# A helical minibinder against Varibaculum shikimate dehydrogenase

A phenylalanine sits on one of the strands of this site on Varibaculum shikimate dehydrogenase, among valines and prolines and flanked by helices bearing charged side chains. A two-helix minibinder of 75 residues was modelled against that surface.

Target: MQTLTPWAAVIGSPISHSLSPVLHLAAYRDLGLNIDYRRIEVTKDQVEPFLASWPENLVGLSVTMPLKQVIIPLLSQVDGLAKATGAVNTVVPFPGGVTAGFNTDVYGLVAAIKEAKGRDFSPEKAVIVGSGATASSALAALTELEAAQINLLARRVSGTGNALQAATRLGIDPGYIPLAASEKARETLQAAELIISTVPREVLDGLYKTISFNSDQTVLDIVYDPWPSELVKQARRDGATIISGKSMLLHQAQMQVKLFTSRTPNLQAMRTALKEA

Starting binder: RKEKRKIIRKFDKFIKKIQSFLFELFLEIKQIFLEGKDGGNNEEVREFFKSLLKILFFLEDILRKIRRFLRKRLR

Computed backbone of the complex, before any changes:
């Protein structure tokens, strides 16, 4: 009997620009594992039939937009953190059609921040820019960091799966500051010890030009292409600590490999591959 | 008020340790399936592991709700 090569994939739409294959293949190579990793274009309409027919040699799925929310009711088990954020980015299959869903973006954010600031870092004042699924993961990351005061800064809070709904499920009460309240937004950003931006740079263009960052502040910008953003350039120039969204991507992929293989790959091997991509 | 917060945080850390243990159990189950030690086509063994996963995720969800309660007490 011939054993099929184990495989994993990233699914979503569009999918062609995903860096997950670069990270996962480097990890499998480091571990000495013969596992294939694919990009598979899957739309919302296609995800249910896709999950119904996969072969047993699948070891895991990384899940991207637009599937992170709609995939949840299709799974057998969903980790509590993934339930709280309202998003699954990781699926682990078992024989007999059993699946388990996780959200490693939360781990990726916590690990990236601790790598830059130390394992005991706990911000007094933190700001999340945005209100969507990534902002929900950032809220969960801030609860793990035991942030004392959290503010959401967004144009508006709308739609299902928004960050305020995640805050309720997490048992926290962040403040909300509309971007239209520009003086309050500026003051809140200037006072923050940690800023996590989850929005494209153009959302902040006018606001960040009015801010003088400082060396007591840390800025994590999820958006890493193009890099650096104007937010990052200004914050760096002003002396703030900068964390790239690629660090979050790296750490979350390492946790995905751990969930797929029960093994922890060398982080530096994955980091080197990411830099060369 | 400071003492109450210290006790709540200490209990939260204890709950996190239990969550970490449950996560390690999940990884052990995954390892068993990766190595093919799940009994193959043995329905009883497969049903055992399916039930174990259900229990593991149920317990994890309870722990998350306890931690949600604790966070509300810190507000």
């Amino acid at each position: 009997m011939q054993t099929l090569t184990p495989w994993a994939a990233v699914i979503g739409s569009p999918i062609s620009h995903s860096l997950s294959p670069v990270l996962h293949l480097a990890a499998y190579r480091d571990l000495g594992l013969n596992i294939d990793y694919r990009r598979i274009e899957v739309t919302k309409d296609q995800v249910e039939p896709f999950l119904a027919s996969w072969p047993e040699n699948l070891v895991g799925l990384s899940v991207t937009m637009p599937l992170k929310q709609v995939i949840i009711p299709l799974l057998s088990q969903v980790d509590g953190l993934a339930k709280a954020t309202g998003a699954v980015n990781t699926v682990v299959p078992f024989p007999g059609g059993v699946t388990a869903g996780f959200n490693t973006d939360v781990y990726g954010l916590v690990a990236a921040i601790k790598e830059a600031k130390g394992r005991d870092f706990s911000p007094e004042k933190a700001v999340i820019v945005g209100s969507g699924a990534t902002a929900s993961s950032a809220l969960a990351a801030l609860t793990e960091l035991e942030a004392a005061q959290i503010n959401l800064l967004a144009r508006r809070v709308s739609g299902t799966g928004n960050a305020l709904q995640a805050a309720t499920r997490l048992g926290i009460d962040p403040g909300y500051i509309p971007l239209a309240a520009s003086e309050k937004a500026r003051e809140t950003l200037q006072a923050a010890e940690l800023i996590i931006s989850t929005v494209p740079r153009e959302v902040l263009d006018g606001l960040y030009k009015t801010i003088s960052f400082n060396s007591d502040q840390t800025v994590l910008d999820i958006v890493y292409d193009p890099w650096p953003s104007e937010l990052v350039k200004q914050a760096r120039r002003d002396g703030a600590t900068i964390i790239s969204g690629k660090s979050m991507l790296l750490h979350q992929a390492q946790m995905q490999v751990k969930l797929f293989t029960s093994r922890t790959p060398n982080l530096q091997a994955m980091r080197t591959a990411l830099k060369e991509a | 008020r400071k003492e109450k917060r210290k006790i709540i945080r200490k209990f939260d850390k204890f709950i996190k340790k239990i969550q970490s243990f449950l996560f390690e159990l999940f990884l052990e189950i995954k390892q068993i399936f990766l190595e093919g030690k799940d009994g193959g086509n043995n329905e009883e063994v497969r049903e055992f592991f399916k039930s174990l996963l259900k229990i593991l995720f149920f317990l994890e969800d309870i722990l998350r709700k306890i931690r949600r309660f604790l966070r509300k007490r810190l507000r």

All structures and outcomes here were computed by a structure prediction model, and none was measured. Residues numbered above 75 are the target's, and lower numbers are the binder's unless stated otherwise.

At the start, the binder's first helix placed F26, K30 and F33 against that phenylalanine, F94, and F23 and L27 against L259. The second helix laid F57 across Q77, V78, D79, A100 and F102, then ran on to the loop around G171. Each variant was made from the reference, the best design up to that point.

## The hydrophobic middle and the end of the second helix

F23W/L53A/F57Y/E60I scored far below the starting design. The model found no pose it could trust, so there were no new contacts to compare. Three of the original residues had made hydrophobic contacts, and reshaping them together may have spoiled the fit.

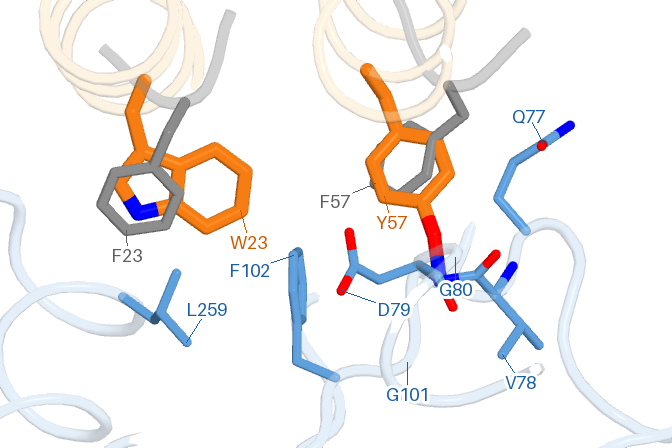
Binder changes F57Y and F23W near target D79, F102 and L259, with old side chains gray, new ones orange and target residues blue. These views use one predicted model apiece and draw its polar contacts as dashes; the description keeps to bonds found in a majority of the models.

L34S/R67N/R68S/R75N was less likely to bind, by the model. S34 lost the leucine's contact with T261, and the asparagines gave up salt bridges to E144 and D173. S68 still hydrogen-bonded to the loop backbone, so the cost plausibly lay in the lost packing and charge pairs.

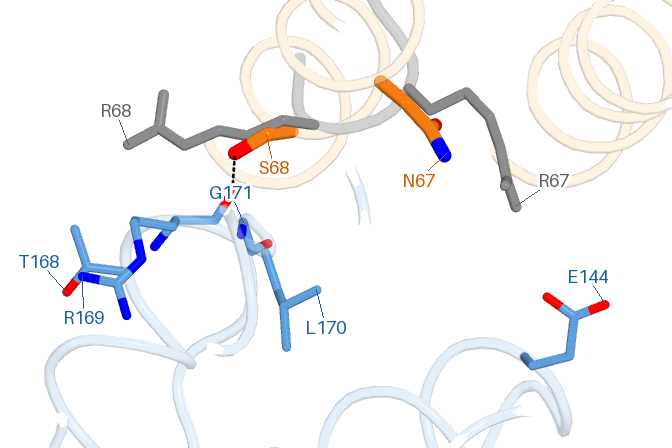
R68S and R67N beside target E144 and the T168–G171 segment.

F23L/Q31D/R68A/R75S was predicted to be harmless. L23 only grazed L259, A68 kept just the contact with L170, and S75 let go of D173, while D31 hydrogen-bonded to S262. Apparently the arginines at 68 and 75 were dispensable despite their polar contacts. The starting design remained the reference.

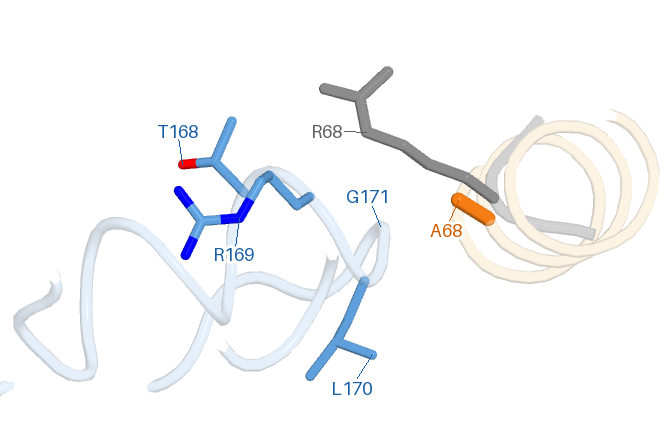
R68A next to target R169, L170 and G171.

## The patches around F102 and L259

With L27R/K54S/F57Y, the design scored far below the reference. R27 traded nonpolar contact with K258 and L259 for hydrogen bonds to F260 and S262. Y57 no longer reached A100 or F102, perhaps because its hydroxyl suited that greasy surface poorly. The pose shifted, and F26 came away from V92 and F94.

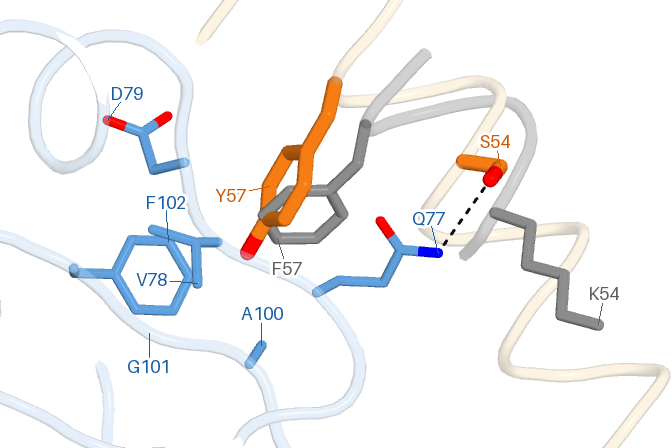
F57Y and K54S with target Q77–D79, A100 and F102.

L27I/F57L/R67H was also predicted to be very harmful. I27 preserved the leucine's contacts, but L57 touched only Q77, suggesting that it could not cover the patch as a flat ring did. H67, shorter than arginine and mostly uncharged, lost the salt bridge to E144.

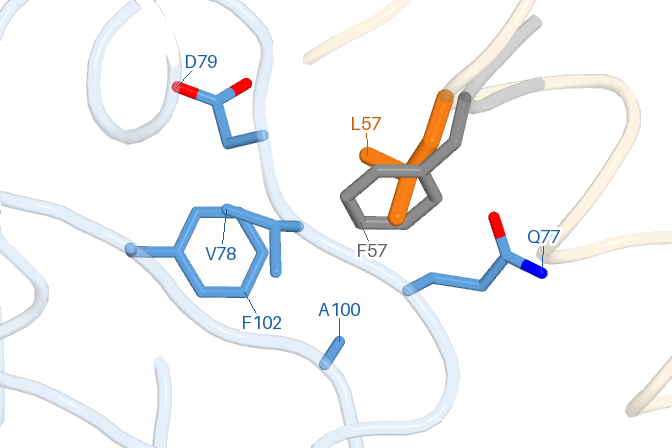
F57L facing target Q77–D79, A100 and F102.

By the model, F26L/L53R/R68K made binding less likely. F26 had spanned V92, F94, A100, F102 and L259, whereas leucine met only F94. R53 stayed against F94 and added a hydrogen bond to Q77, and K68 retained much of the arginine's hold on the loop. Thinner packing at 26 may have contributed, though no change was isolated.

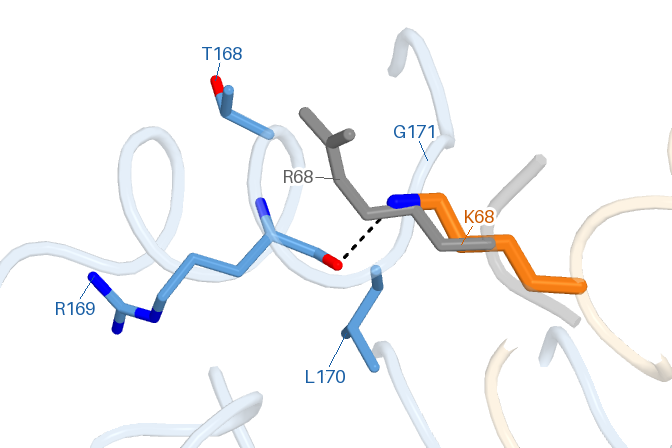
R68K along target residues T168 to G171.

I29L/F57W/E60D scored well below the reference, by a large margin. W57 touched the same five residues as phenylalanine, D60 lost the hydrogen bond to the G80 backbone while staying near the like-charged D79, and L29 lost a marginal contact with F94. F26 also slipped off V92 and A100, so the larger ring may have disturbed the neighbouring packing.

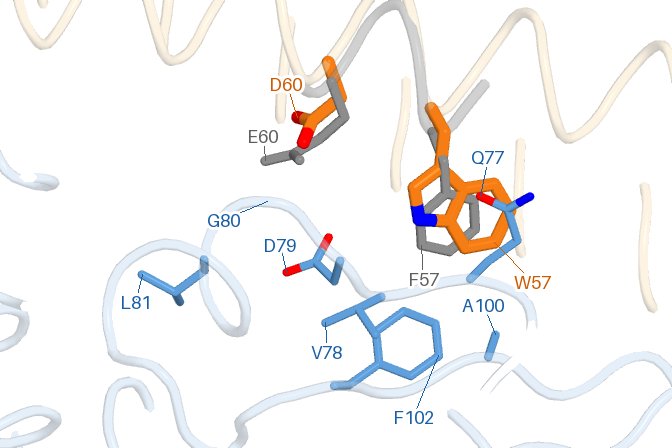
F57W and E60D near target D79, G80, A100 and F102.

## The F94 strand and the K258 helix

Q31D/F33W/L34Y/K54S was more likely to bind, by the model, and became the reference. W33 extended the phenylalanine's contacts with F94 and P95 to V98. Y34 left T261 to lie against P93, F94 and P95 and hydrogen-bond to the P93 backbone. Aromatic rings stack well on proline, which may explain the gain. D31 and S54 hydrogen-bonded to S262 and Q77, and two unchanged residues found partners: E24 paired with K258, and N41 bonded to the G96 backbone. All four changes were carried forward, with the credit unresolved.

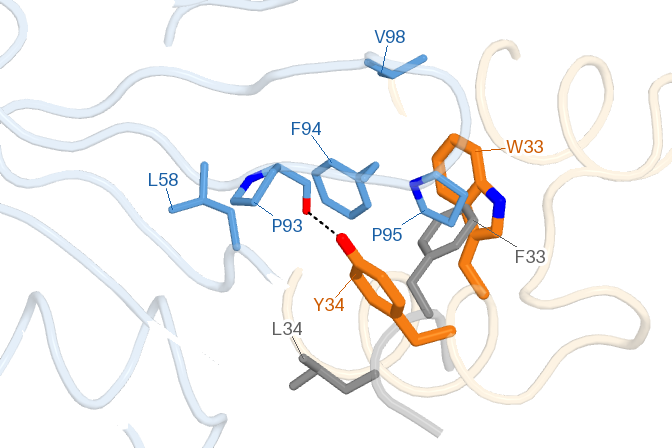
L34Y and F33W around target P93, F94, P95 and V98, with the old binder laid onto the new pose.

F26K/K30R/D31E/L53F scored level with this reference and was not kept. K26 retained only F94 of the ring's five partners, but F53 and R30 each lay against both F94 and P95, E31 still bonded to S262, and F23 reached F102. Those contacts may have compensated. Evidently a ring at 26 was not indispensable in every setting.

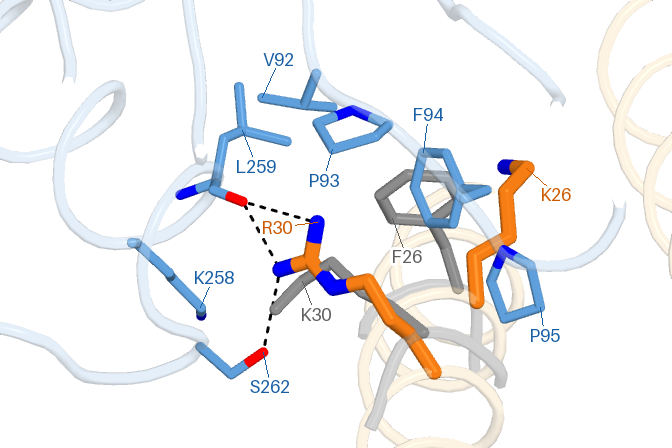
K30R and F26K near target F94, P95, L259 and S262.

The model judged E24K/L27A/N41K much less likely to bind. K24 replaced the acidic partner of K258 with a like charge, A27 was too short to reach K258 or L259, and K41 dropped the hydrogen bond to G96. The pose moved, and the distant R9–E146 and K16–E144 salt bridges broke too, as though the first helix had lost its registration.

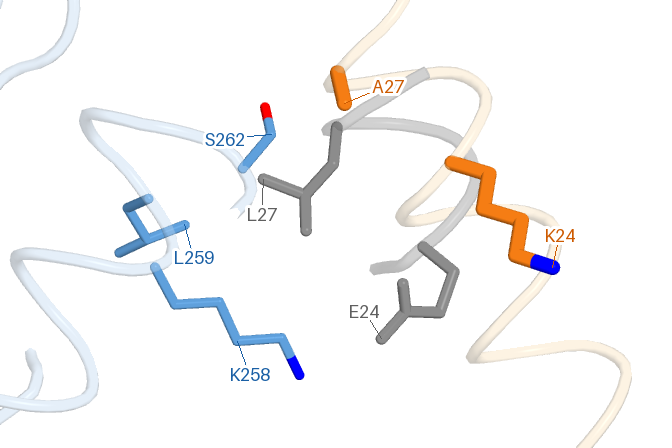
L27A and E24K opposite target K258, L259 and S262.

## The second helix, from Q77 to the G171 loop

K16R/F57I/R67H was predicted to be harmful. R16 maintained the salt bridge to E144, but H67 merely brushed that glutamate. I57, like leucine before it, reached only Q77, and F26 lost V92 and A100. An aliphatic side chain again seemed a poor substitute for the ring at 57.

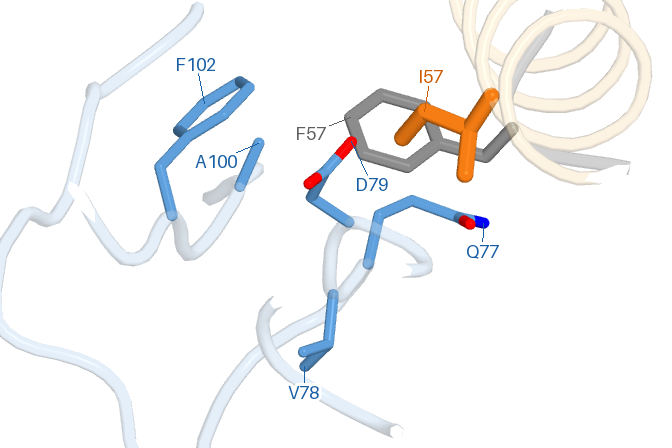
F57I with target Q77–D79, A100 and F102.

S54K/R68A/R71N scored above the reference and replaced it, carrying all three changes forward. Restoring K54 gave up the hydrogen bond to Q77, and A68 kept only its contact with L170. N71 left T143, preserved the hydrogen bond to the L170 backbone and settled against G171 and I172, while K72 formed a backbone-to-backbone hydrogen bond with G171. Shorter side chains may have let the helix end sit more snugly on this loop, although R68A had earlier been part of a neutral variant.

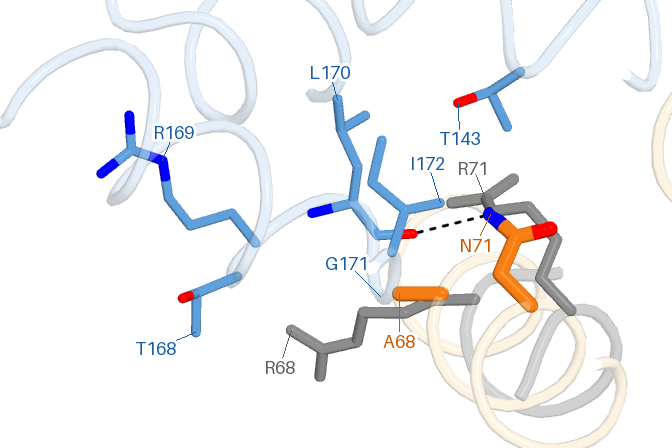
R71N and R68A beside target T143 and L170–I172, the old and new side chains shown together.

R1N/F23L/E60L/K72R was predicted to make no real difference and was set aside. Position 1 had no stable contact either way, and R72 kept the backbone bond to G171. L23 lost most of the phenylalanine's packing on M255, K258 and L259, yet for a second time leucine here came with no net penalty. L60 removed both a hydrogen bond to G80 and a like charge beside D79, effects that may have cancelled.

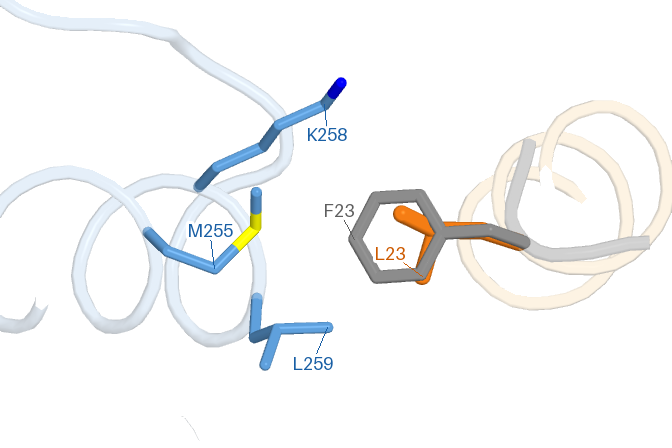
F23L facing target M255, K258 and L259.

## The charged rim and the hydrophobic core

K16D/E24K/R64K/R67E fell far below the reference in score. K16, R64 and R67 had all formed salt bridges with E144. Two were now acidic, and K64 lay against G80, L81 and A84 without reaching the glutamate. K24 also forfeited the pairing with K258. Lost charge complementarity on both sides of the site was the likeliest explanation.

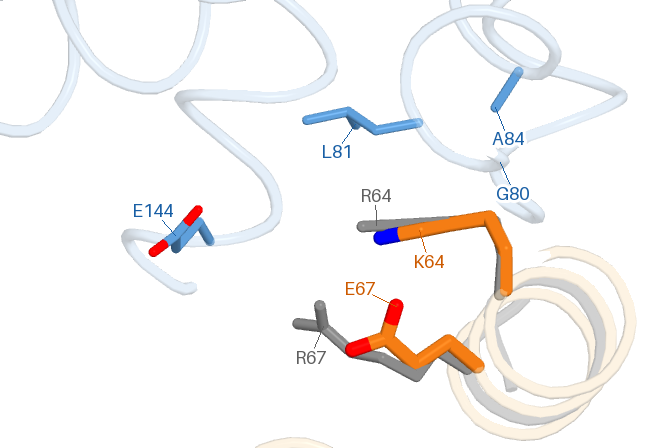
R64K and R67E near target G80, L81, A84 and E144.

For F23M/F26A/L27I/F57Y, the predicted harm was large. A26 touched only F94, Y57 lost A100, M23 moved from M255 and K258 toward F102, and I27 exchanged K258 for S262. The binder shifted, and K30 lost its hydrogen bonds to F260 and S262. Unlike the variant with K26, this one added no ring at 53 that might have made up for the missing bulk.

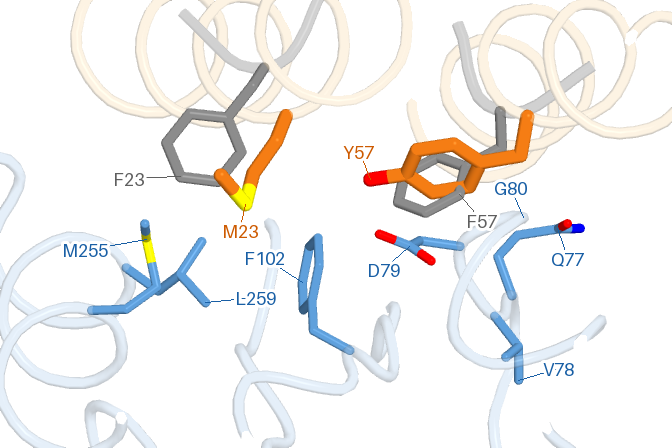
F57Y and F23M among target D79, F102, M255 and L259.

D31H/W33Y/Y34W/L53D was less likely to bind, according to the model. Y33 made no lasting contact where tryptophan had covered F94, P95 and V98. W34 stayed on F94 and P95 but lacked tyrosine's hydrogen bond to P93, and H31 touched S262 without bonding to it. D53 lost F94, as might be expected of a carboxylate beside a nonpolar ring.

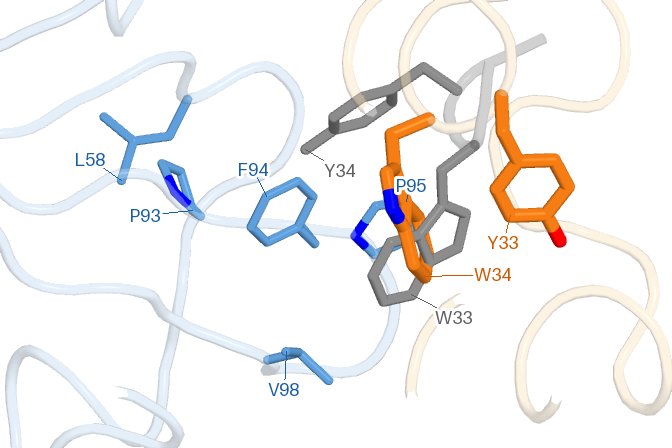
Y34W and W33Y around target P93, F94, P95 and V98.

R46N/L53A/N71K scored below the reference. Position 46 stayed at the fringe of P95 and G96. K71 gained a salt bridge to E146 and contacts with T143 and E144, but abandoned the L170–I172 loop. A53 no longer reached F94, and F26 lost V92, A100 and L259. The new charge pair apparently did not make up for the looser packing.

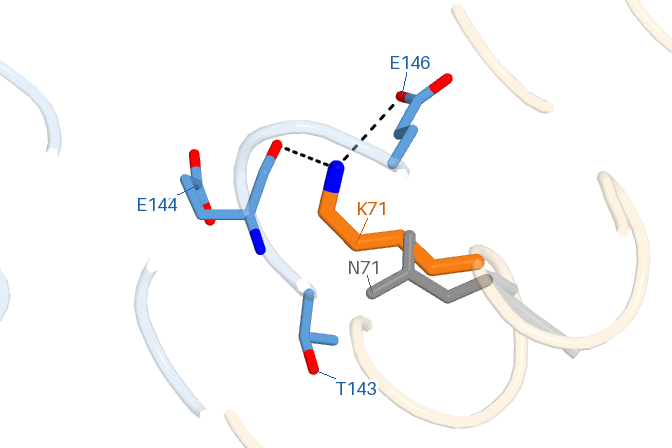
N71K near target T143, E144 and E146, with the old binder laid onto the new pose.

## What the site asks of a binder

The best design was the one produced by S54K/R68A/R71N. It differed from the start by Q31D/F33W/L34Y/R68A/R71N, scored above it and had a confidently predicted interface.

Final binder: RKEKRKIIRKFDKFIKKIQSFLFELFLEIKDIWYEGKDGGNNEEVREFFKSLLKILFFLEDILRKIRAFLNKRLR

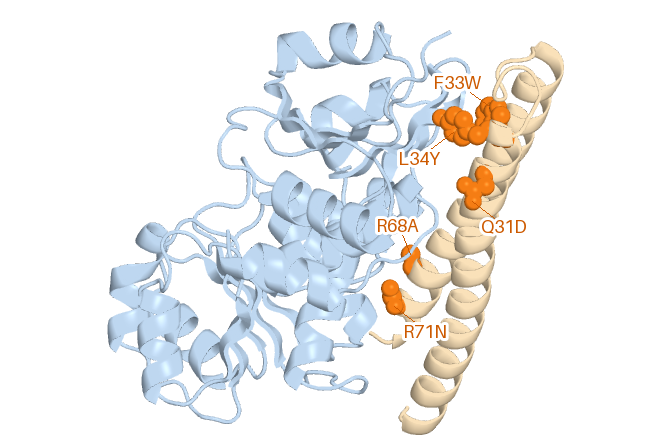
The final complex, with the target pale blue, the binder pale orange and side chains that differ from the start as orange spheres.

Because changes always came in groups, the preferences at single positions remain inferences. The predictions favored broad hydrophobic cover of the target's F94 and P95, with tryptophan at binder position 33, tyrosine at 34 and leucine or phenylalanine at 53. They favored phenylalanine at 57, over A100 and F102, and leucine at 27, against L259: every variant that replaced either scored lower. Phenylalanine at 26 bridged these patches, and its loss was tolerated only once, alongside a new ring at 53. Position 23 accepted leucine.

Around that core, the predictions favored basic residues at 16, 64 and 67 facing E144, an acid at 24 facing K258, and a hydrogen-bonding partner for S262 at 31. Compact residues at 68 and 71 suited the G171 loop. They argued against reversing the rim charges, putting alanine or aspartate at 53, and trading core packing for extra polar contacts.